# Designing a minibinder against the Nif11 domain/cupin domain protein from Peptoniphilaceae

Target sequence: MDKLYNIFKNIRFSSEDEIEEKIYEDDGIKVIRTMSLDQVTGFYDQDELEIVFLLKGKAQIEYEDGRRLDLGEGDSLVIRPHEIHRVSWQEEAVWLCIFRK

Starting binder: GAFSGLSFKEVRRLLRKAQREAFDMDLEEGYEEFEKLFEKILKENKNLSDEEIEELFKISNSFEKQIEKEAERRAKKKKKKSQ

Co-folded model of the target and the binder:
Amino acid sequence: MDKLYNIFKNIRFSSEDEIEEKIYEDDGIKVIRTMSLDQVTGFYDQDELEIVFLLKGKAQIEYEDGRRLDLGEGDSLVIRPHEIHRVSWQEEAVWLCIFRK
Amino acid sequence: GAFSGLSFKEVRRLLRKAQREAFDMDLEEGYEEFEKLFEKILKENKNLSDEEIEELFKISNSFEKQIEKEAERRAKKKKKKSQ
Repeated sequence: MDKLYNIFKNIRFSSEDEIEEKIYEDDGIKVIRTMSLDQVTGFYDQDELEIVFLLKGKAQIEYEDGRRLDLGEGDSLVIRPHEIHRVSWQEEAVWLCIFRK
Repeated sequence: GAFSGLSFKEVRRLLRKAQREAFDMDLEEGYEEFEKLFEKILKENKNLSDEEIEELFKISNSFEKQIEKEAERRAKKKKKKSQ
């Protein structure tokens, strides 16, 4: 794995699934780039704390109680363990996702 | 019909809307509504290429996997509440 990674290079999309690339992982932390054409995700219930950044595109995070957060480029948020959420819509999104195990 | 002149992008938007709505209802009912829409689009729309139709089947397959995962999540949540 190369030392240098550019999160804006080699962006690609699939109509089927979001495309995930692992940038780094060890026992404590996982960092991935997610590239999403327009997918609607199911609801996640995850053990990890997640710090997510939307670096390109537009998206909406929906929580289980119906709250919706609209994200634009440069927005970030913290998703707490077991904070149930989904991506209810998105447009050619490039995400940086950091998980604390 | 209503779907005969839609582009691939417009068809994809309709399917994503149906996907989003399915997670807000009974999952079996939501999946059935998605499949009805999918079948009607394939029957009525003659503008889609073979490659585009293949991509739509991939979207349907991906959605089926998401439905299975959501069903599992709801089952675990229901079990926790009943305890």

Every structure and binding effect here is a computed prediction, presumably a reasonable guess but never a measurement.

## Helix 1 and the target's charged surface

Binder F23, in helix 1, rests on target G42, while D24 pairs with target R86 but sits near the target's acidic E62. Loop residue N45 makes no lasting contact. Does F23->Y + D24->R + N45->S make the binder less effective?

Prediction: No, more effective. Y23 adds contacts with target F43 and R86, and R24 forms a salt bridge with target E62. Broader packing and the new pairing may outweigh repulsion from target R68 and R86. This mutant becomes the template, the best design so far, on which further edits are made.

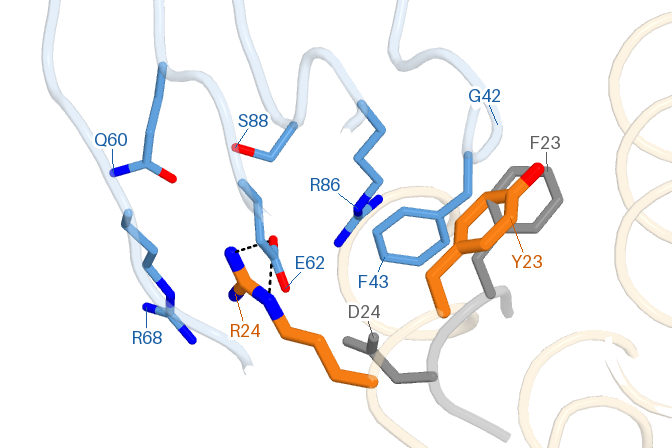
D24->R + F23->Y, old side chains gray and new ones orange, with target F43, E62 and R86 in blue. Each close-up shows one of several predicted models, with close polar atoms joined by dashes; the text follows the consensus of the predictions, so the two can differ.

Binder F8 touches target S15, R24 pairs with target E62, and R73, in helix 3, meets target F43 and E64. How would F8->Y + R24->E + R73->A change engagement?

Prediction: It weakens engagement. E24 pairs with target R86 but faces a like charge in E62, and A73 loses both partners. Either change could contribute.

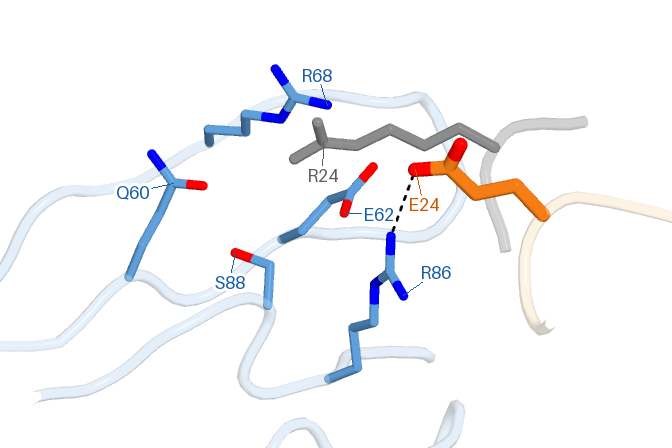
R24->E beside target E62, R68 and R86.

Binder R16 pairs with target D38 and hydrogen-bonds to the target's S15 backbone. R24 holds target E62, and E70 grazes target F43. What does R16->W + R24->L + E70->D do to affinity?

Prediction: It lowers it sharply. No reliable binding arrangement emerges, plausibly because hydrophobic side chains cannot replace the arginines' salt bridges.

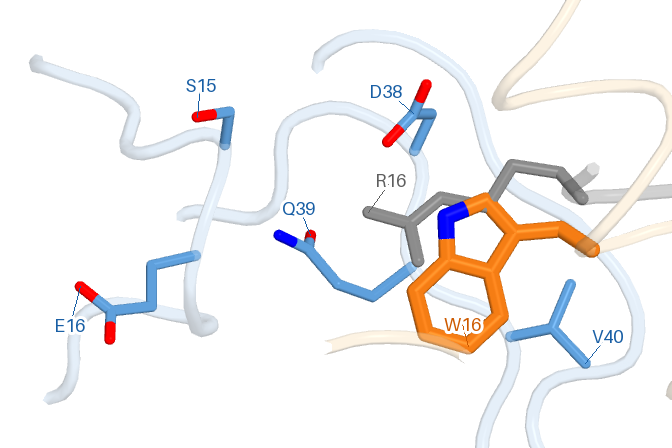
R16->W near target S15, D38 and V40.

Binder R12 and R16 share target D38, and E55 hydrogen-bonds to target S15. Is my colleague right that R12->A + R16->E + E55->L binds more poorly than the template?

Prediction: Yes, far more poorly. The binder's placement becomes uncertain. Target D38 would lose its positive partners and face an acid, a likely penalty.

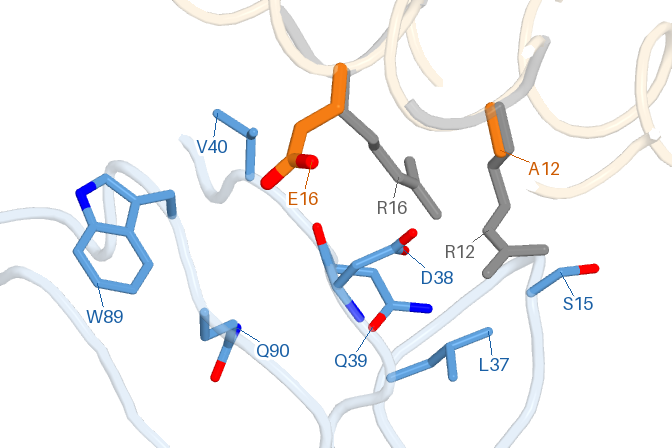
R16->E + R12->A, overlaid on the template's pose, near target L37 and D38.

## Helix 3 and the target's S15 loop

In helix 3, E55 hydrogen-bonds to target S15, K58 lies against target E16, and Q66 bonds to the target's V40 backbone. Does E55->D + K58->E + Q66->G give better affinity than the template?

Prediction: No, poorer affinity. D55 keeps its hydrogen bond, but both new acids probably repel target E16. G66 loses the backbone contact and may loosen the helix.

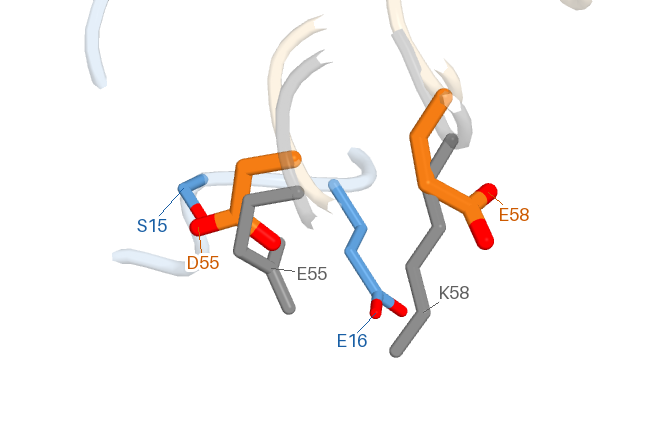
E55->D + K58->E beside target S15 and E16.

## The surface around target D38, F43 and R86

Binder F8 touches target S15, R24 pairs with target E62, and E70 skims target F43. True or false: relative to the template, F8->I + R24->I + E70->R would favor binding?

Prediction: False; it would strongly disfavor binding. I8 and R70 make no lasting contact. I24 leans on target R86 but cannot pair with E62, probably part of the cost.

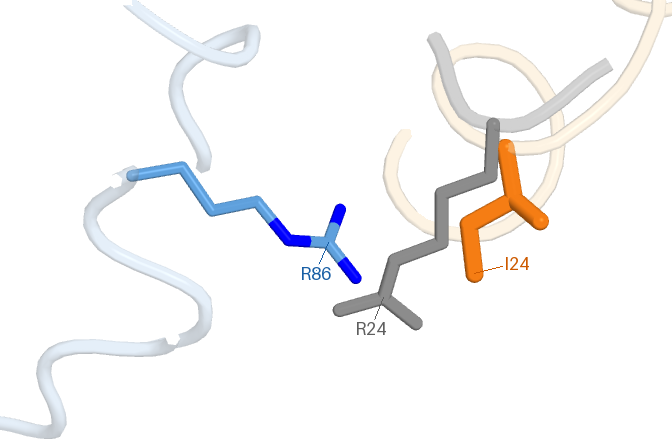
R24->I beside target R86, with the template overlaid on the mutant's pose.

Binder R16 pairs with target D38, Q19 touches target V40, and R73 meets target F43 and E64. Does R16->I + Q19->F + R73->I render the binder less effective?

Prediction: Yes, much less effective. No dependable complex forms, perhaps because both helices give up salt bridges.

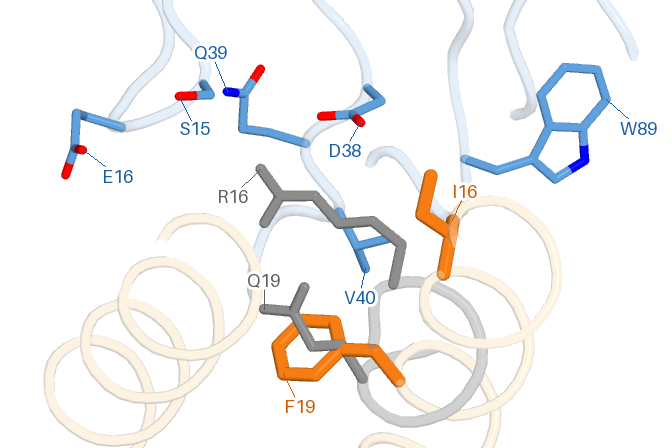
R16->I + Q19->F near target D38 and V40.

Binder Y23 spans target G42, F43 and R86, while F8 touches target S15 and E70 brushes target F43. How would F8->L + Y23->E + E70->D change engagement?

Prediction: It greatly weakens engagement. E23 gains a salt bridge with target R86 but gives up the ring's packing, and L8 loses contact. The new pairing apparently cannot compensate for the missing aromatics.

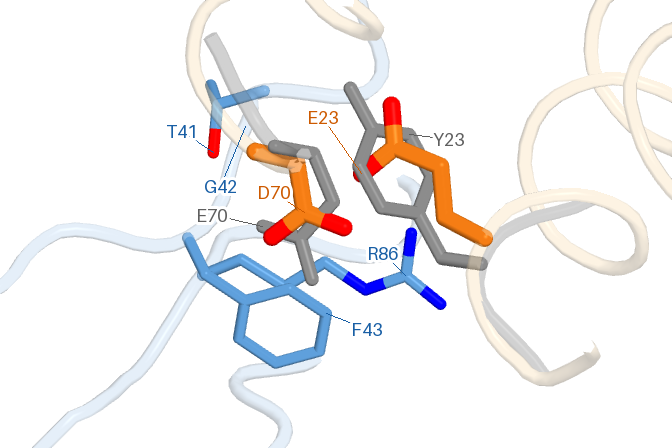
Y23->E + E70->D near target G42, F43 and R86.

Binder R24 and R73 pair with target E62 and E64 respectively, and K58 touches target E16. What does R24->M + K58->R + R73->K do to affinity?

Prediction: It lowers it substantially. M24 lies against target F43 and R86, K73 bonds to the target's F43 backbone, and R58 keeps its contact. Both salt bridges disappear, the likeliest cause.

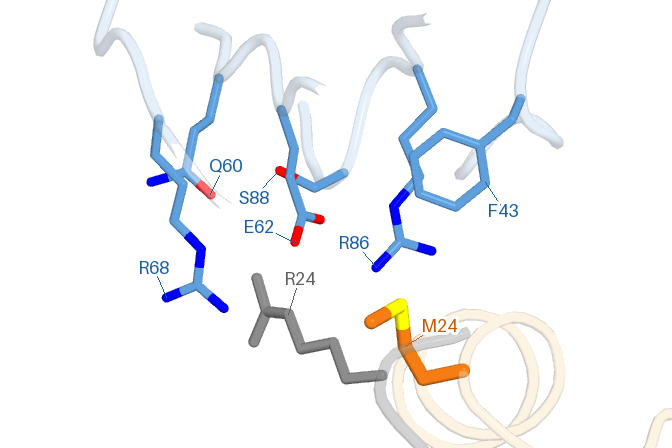
R24->M among target F43, E62 and R86.

Binder R12 and R16 hold target D38, and K58 rests on target E16. My colleague thinks R12->F + R16->D + K58->L binds more poorly than the template; do you agree?

Prediction: Yes, by a wide margin. The binder finds no convincing position. Removing positive charges and adding an acid probably suits these acidic loops badly.

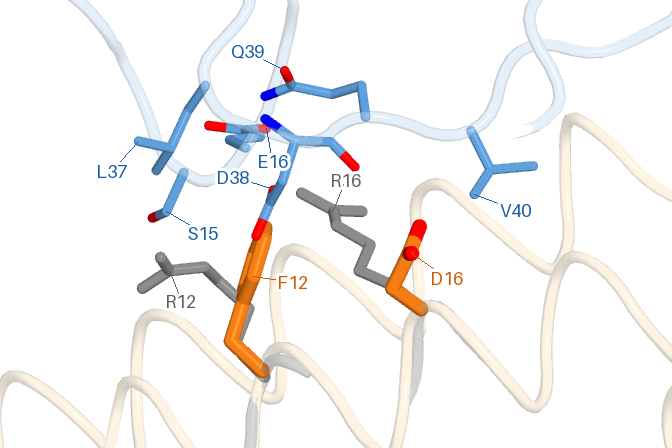
R16->D + R12->F, overlaid on the template's pose, near target L37 and D38.

Binder R20 lies against target V40, S88 and W89, R16 pairs with target D38, and I59 touches target S15. Does R16->A + R20->K + I59->F improve affinity?

Prediction: No, affinity is far poorer. The complex is too uncertain to interpret, though alanine cannot form a salt bridge and lysine may pack less well than arginine.

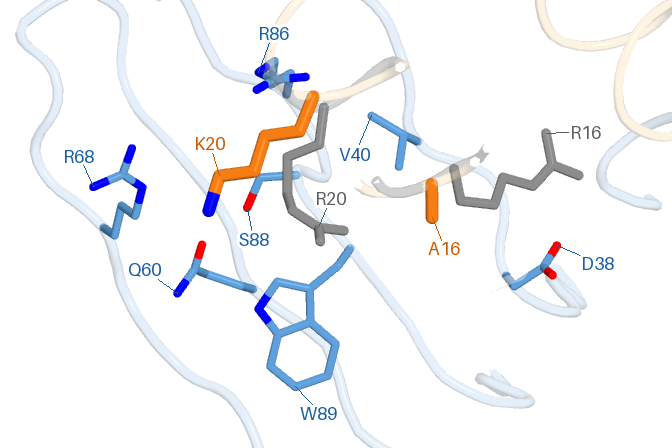
R20->K + R16->A near target D38, V40, S88 and W89.

Binder R12 contacts target L37 and D38, Y23 covers target G42, F43 and R86, and K58 touches target E16. True or false: R12->P + Y23->R + K58->R would favor binding?

Prediction: False; it would heavily disfavor binding. No trustworthy arrangement appears. Proline may disrupt helix 1, and R23 could repel target R86.

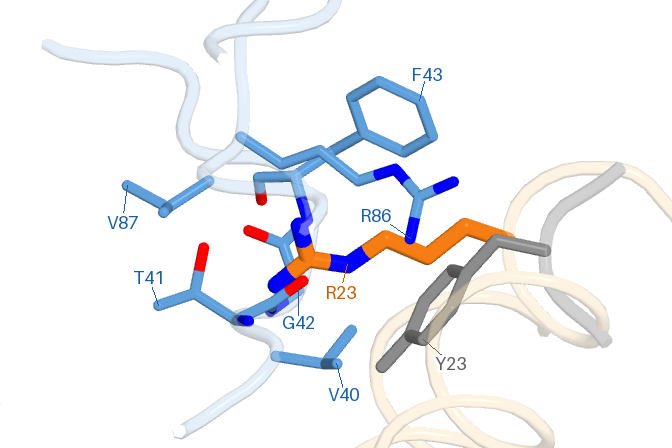
Y23->R, overlaid on the template's pose, near target F43 and R86.

## Helix 3 along target D17 and V40

Binder S62 hydrogen-bonds to target D17, R20 contacts target V40, S88 and W89, and E70 grazes target F43. Does R20->D + S62->R + E70->L make the binder less effective?

Prediction: Yes, far less effective. Its position is unresolved. A short acid probably cannot reproduce R20's packing, although the other edits may contribute.

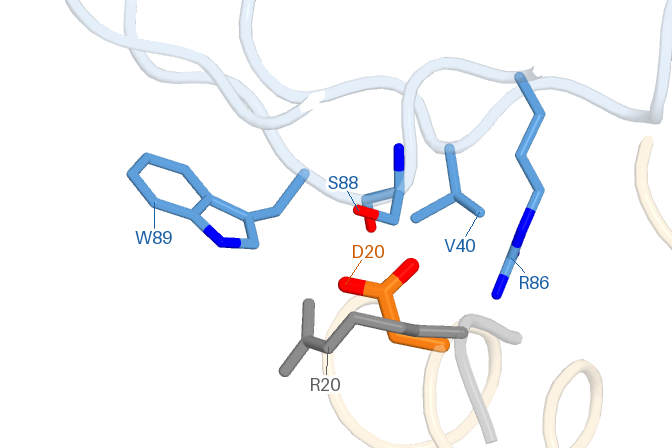
R20->D, overlaid on the template's pose, near target V40, S88 and W89.

Binder S62 bonds to target D17 and Q66 to the target's V40 backbone, while E32, in helix 2, has no steady partner. How would E32->S + S62->K + Q66->E change engagement?

Prediction: It strengthens engagement. K62 forms a salt bridge with target D17, a plausible source of the gain, while E66 loses the backbone bond. Elsewhere, R24 gains a hydrogen bond to target Q60. This mutant becomes the template.

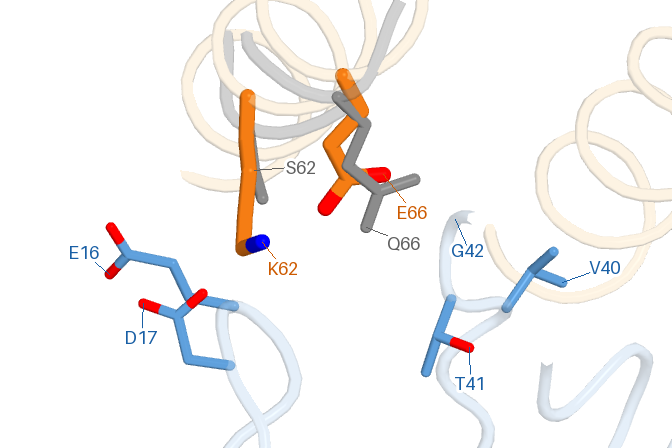
S62->K + Q66->E near target D17 and V40.

Binder F8 touches target S15, while E66 and K76, in helix 3, make no lasting contact. What does F8->V + E66->Q + K76->A do to affinity?

Prediction: It lowers it steeply. No reliable complex emerges. Losing the F8 ring may matter, but its modest contact hardly explains so large a drop.

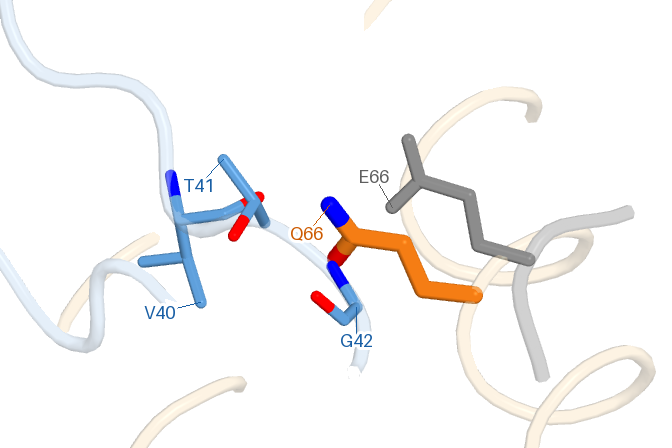
E66->Q, overlaid on the template's pose, near target V40, T41 and G42.

Binder K36 and K40, in helix 2, lack steady target contacts, as does E66. Is my colleague right that K36->E + K40->E + E66->Q binds more poorly than the template?

Prediction: No, binding is comparable, and the template stays. Q66 regains its bond to the target's V40 backbone without evident benefit. That suggests the preceding loss comes from F8->V, K76->A or both.

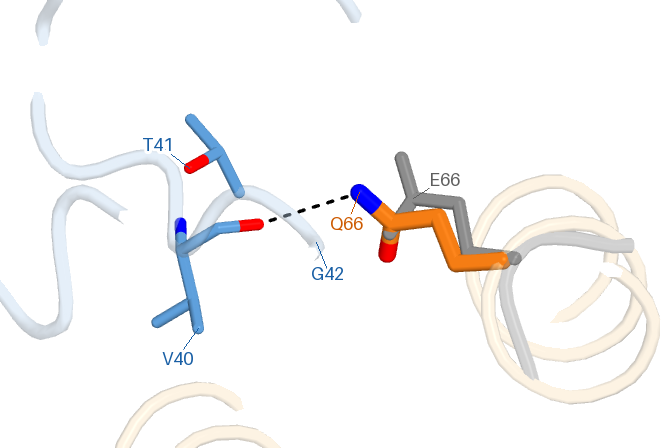
E66->Q beside target V40, T41 and G42.

## Helix 1 against the target's strands

Binder F8 touches target S15, R20 contacts target V40, S88 and W89, and R24 bonds to target Q60 and E62. Does F8->M + R20->A + R24->W give better affinity?

Prediction: No, much poorer affinity. The binder has no clear placement, perhaps because alanine lacks reach and tryptophan lacks charge.

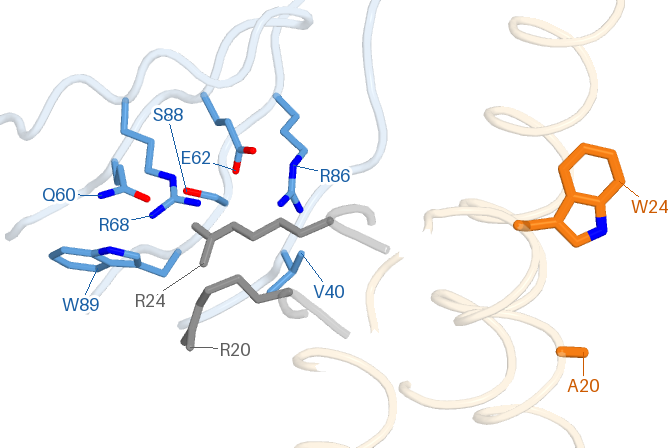
R24->W + R20->A, overlaid on the template's pose, near target E62, R86 and W89.

Binder Q19 touches target V40, R24 holds target Q60 and E62, and R73 meets target F43 and E64. True or false: Q19->R + R24->K + R73->L would favor binding?

Prediction: False; it would markedly disfavor binding. The arrangement is uncertain. Lysine keeps the charge but may miss arginine's hydrogen-bond geometry, and leucine cannot pair with target E64.

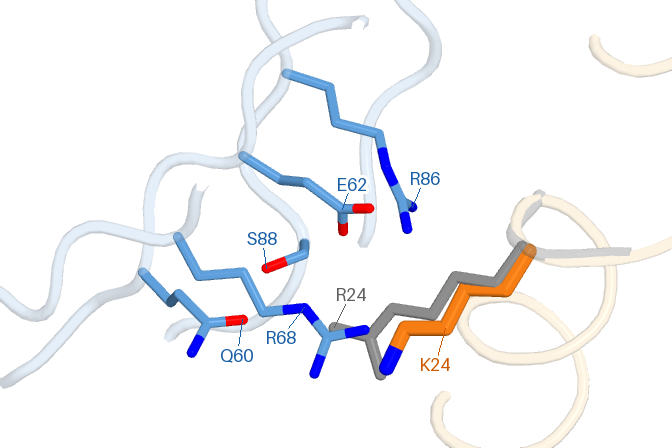
R24->K, overlaid on the template's pose, near target Q60 and E62.

Binder R20 rests on target V40, S88 and W89, while K62 and R73 pair with target D17 and E64 respectively. Does R20->A + K62->R + R73->F render the binder less effective?

Prediction: Yes, much less effective. R62 keeps its salt bridge, but A20 no longer reaches target S88 or W89. F73 touches target F43, D45 and I84 but loses target E64. The added packing apparently cannot cover these losses.

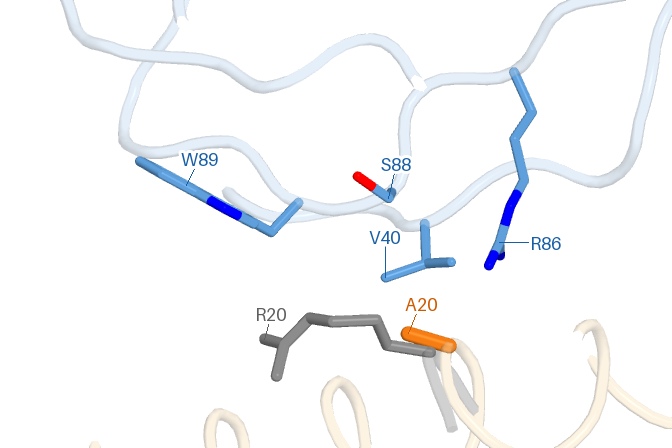
R20->A near target V40, R86, S88 and W89.

## The whole interface

The best design carries F23->Y + D24->R + N45->S and E32->S + S62->K + Q66->E. It is predicted to bind far better than the start, through a confidently modelled interface.

Final binder: GAFSGLSFKEVRRLLRKAQREAYRMDLEEGYSEFEKLFEKILKESKNLSDEEIEELFKISNKFEKEIEKEAERRAKKKKKKSQ

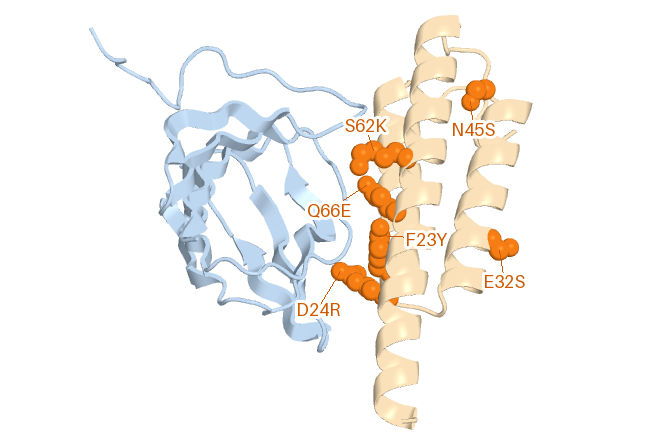
The final complex, target pale blue and binder pale orange, with side chains that differ from the start as orange spheres.

Because every mutant combines edits, each position's role is an inference. The predictions favor long, positive side chains facing the target's acids: binder R12 and R16 at target D38, R24 at target E62, K62 at target D17, and R73 at target E64, joined there by the untested K77. Shape seems to count too. They favor aromatic Y23 across target G42, F43 and R86, a full-length R20 against target V40, S88 and W89, and probably F8 beside target S15.

Binder position 66 appears to accept glutamine or glutamate, and the helix 2 positions tried seem tolerant. The predictions argue against adding acids near target E16, D38 or E62, shrinking R20, putting proline in helix 1, or trading the interface arginines for hydrophobic side chains.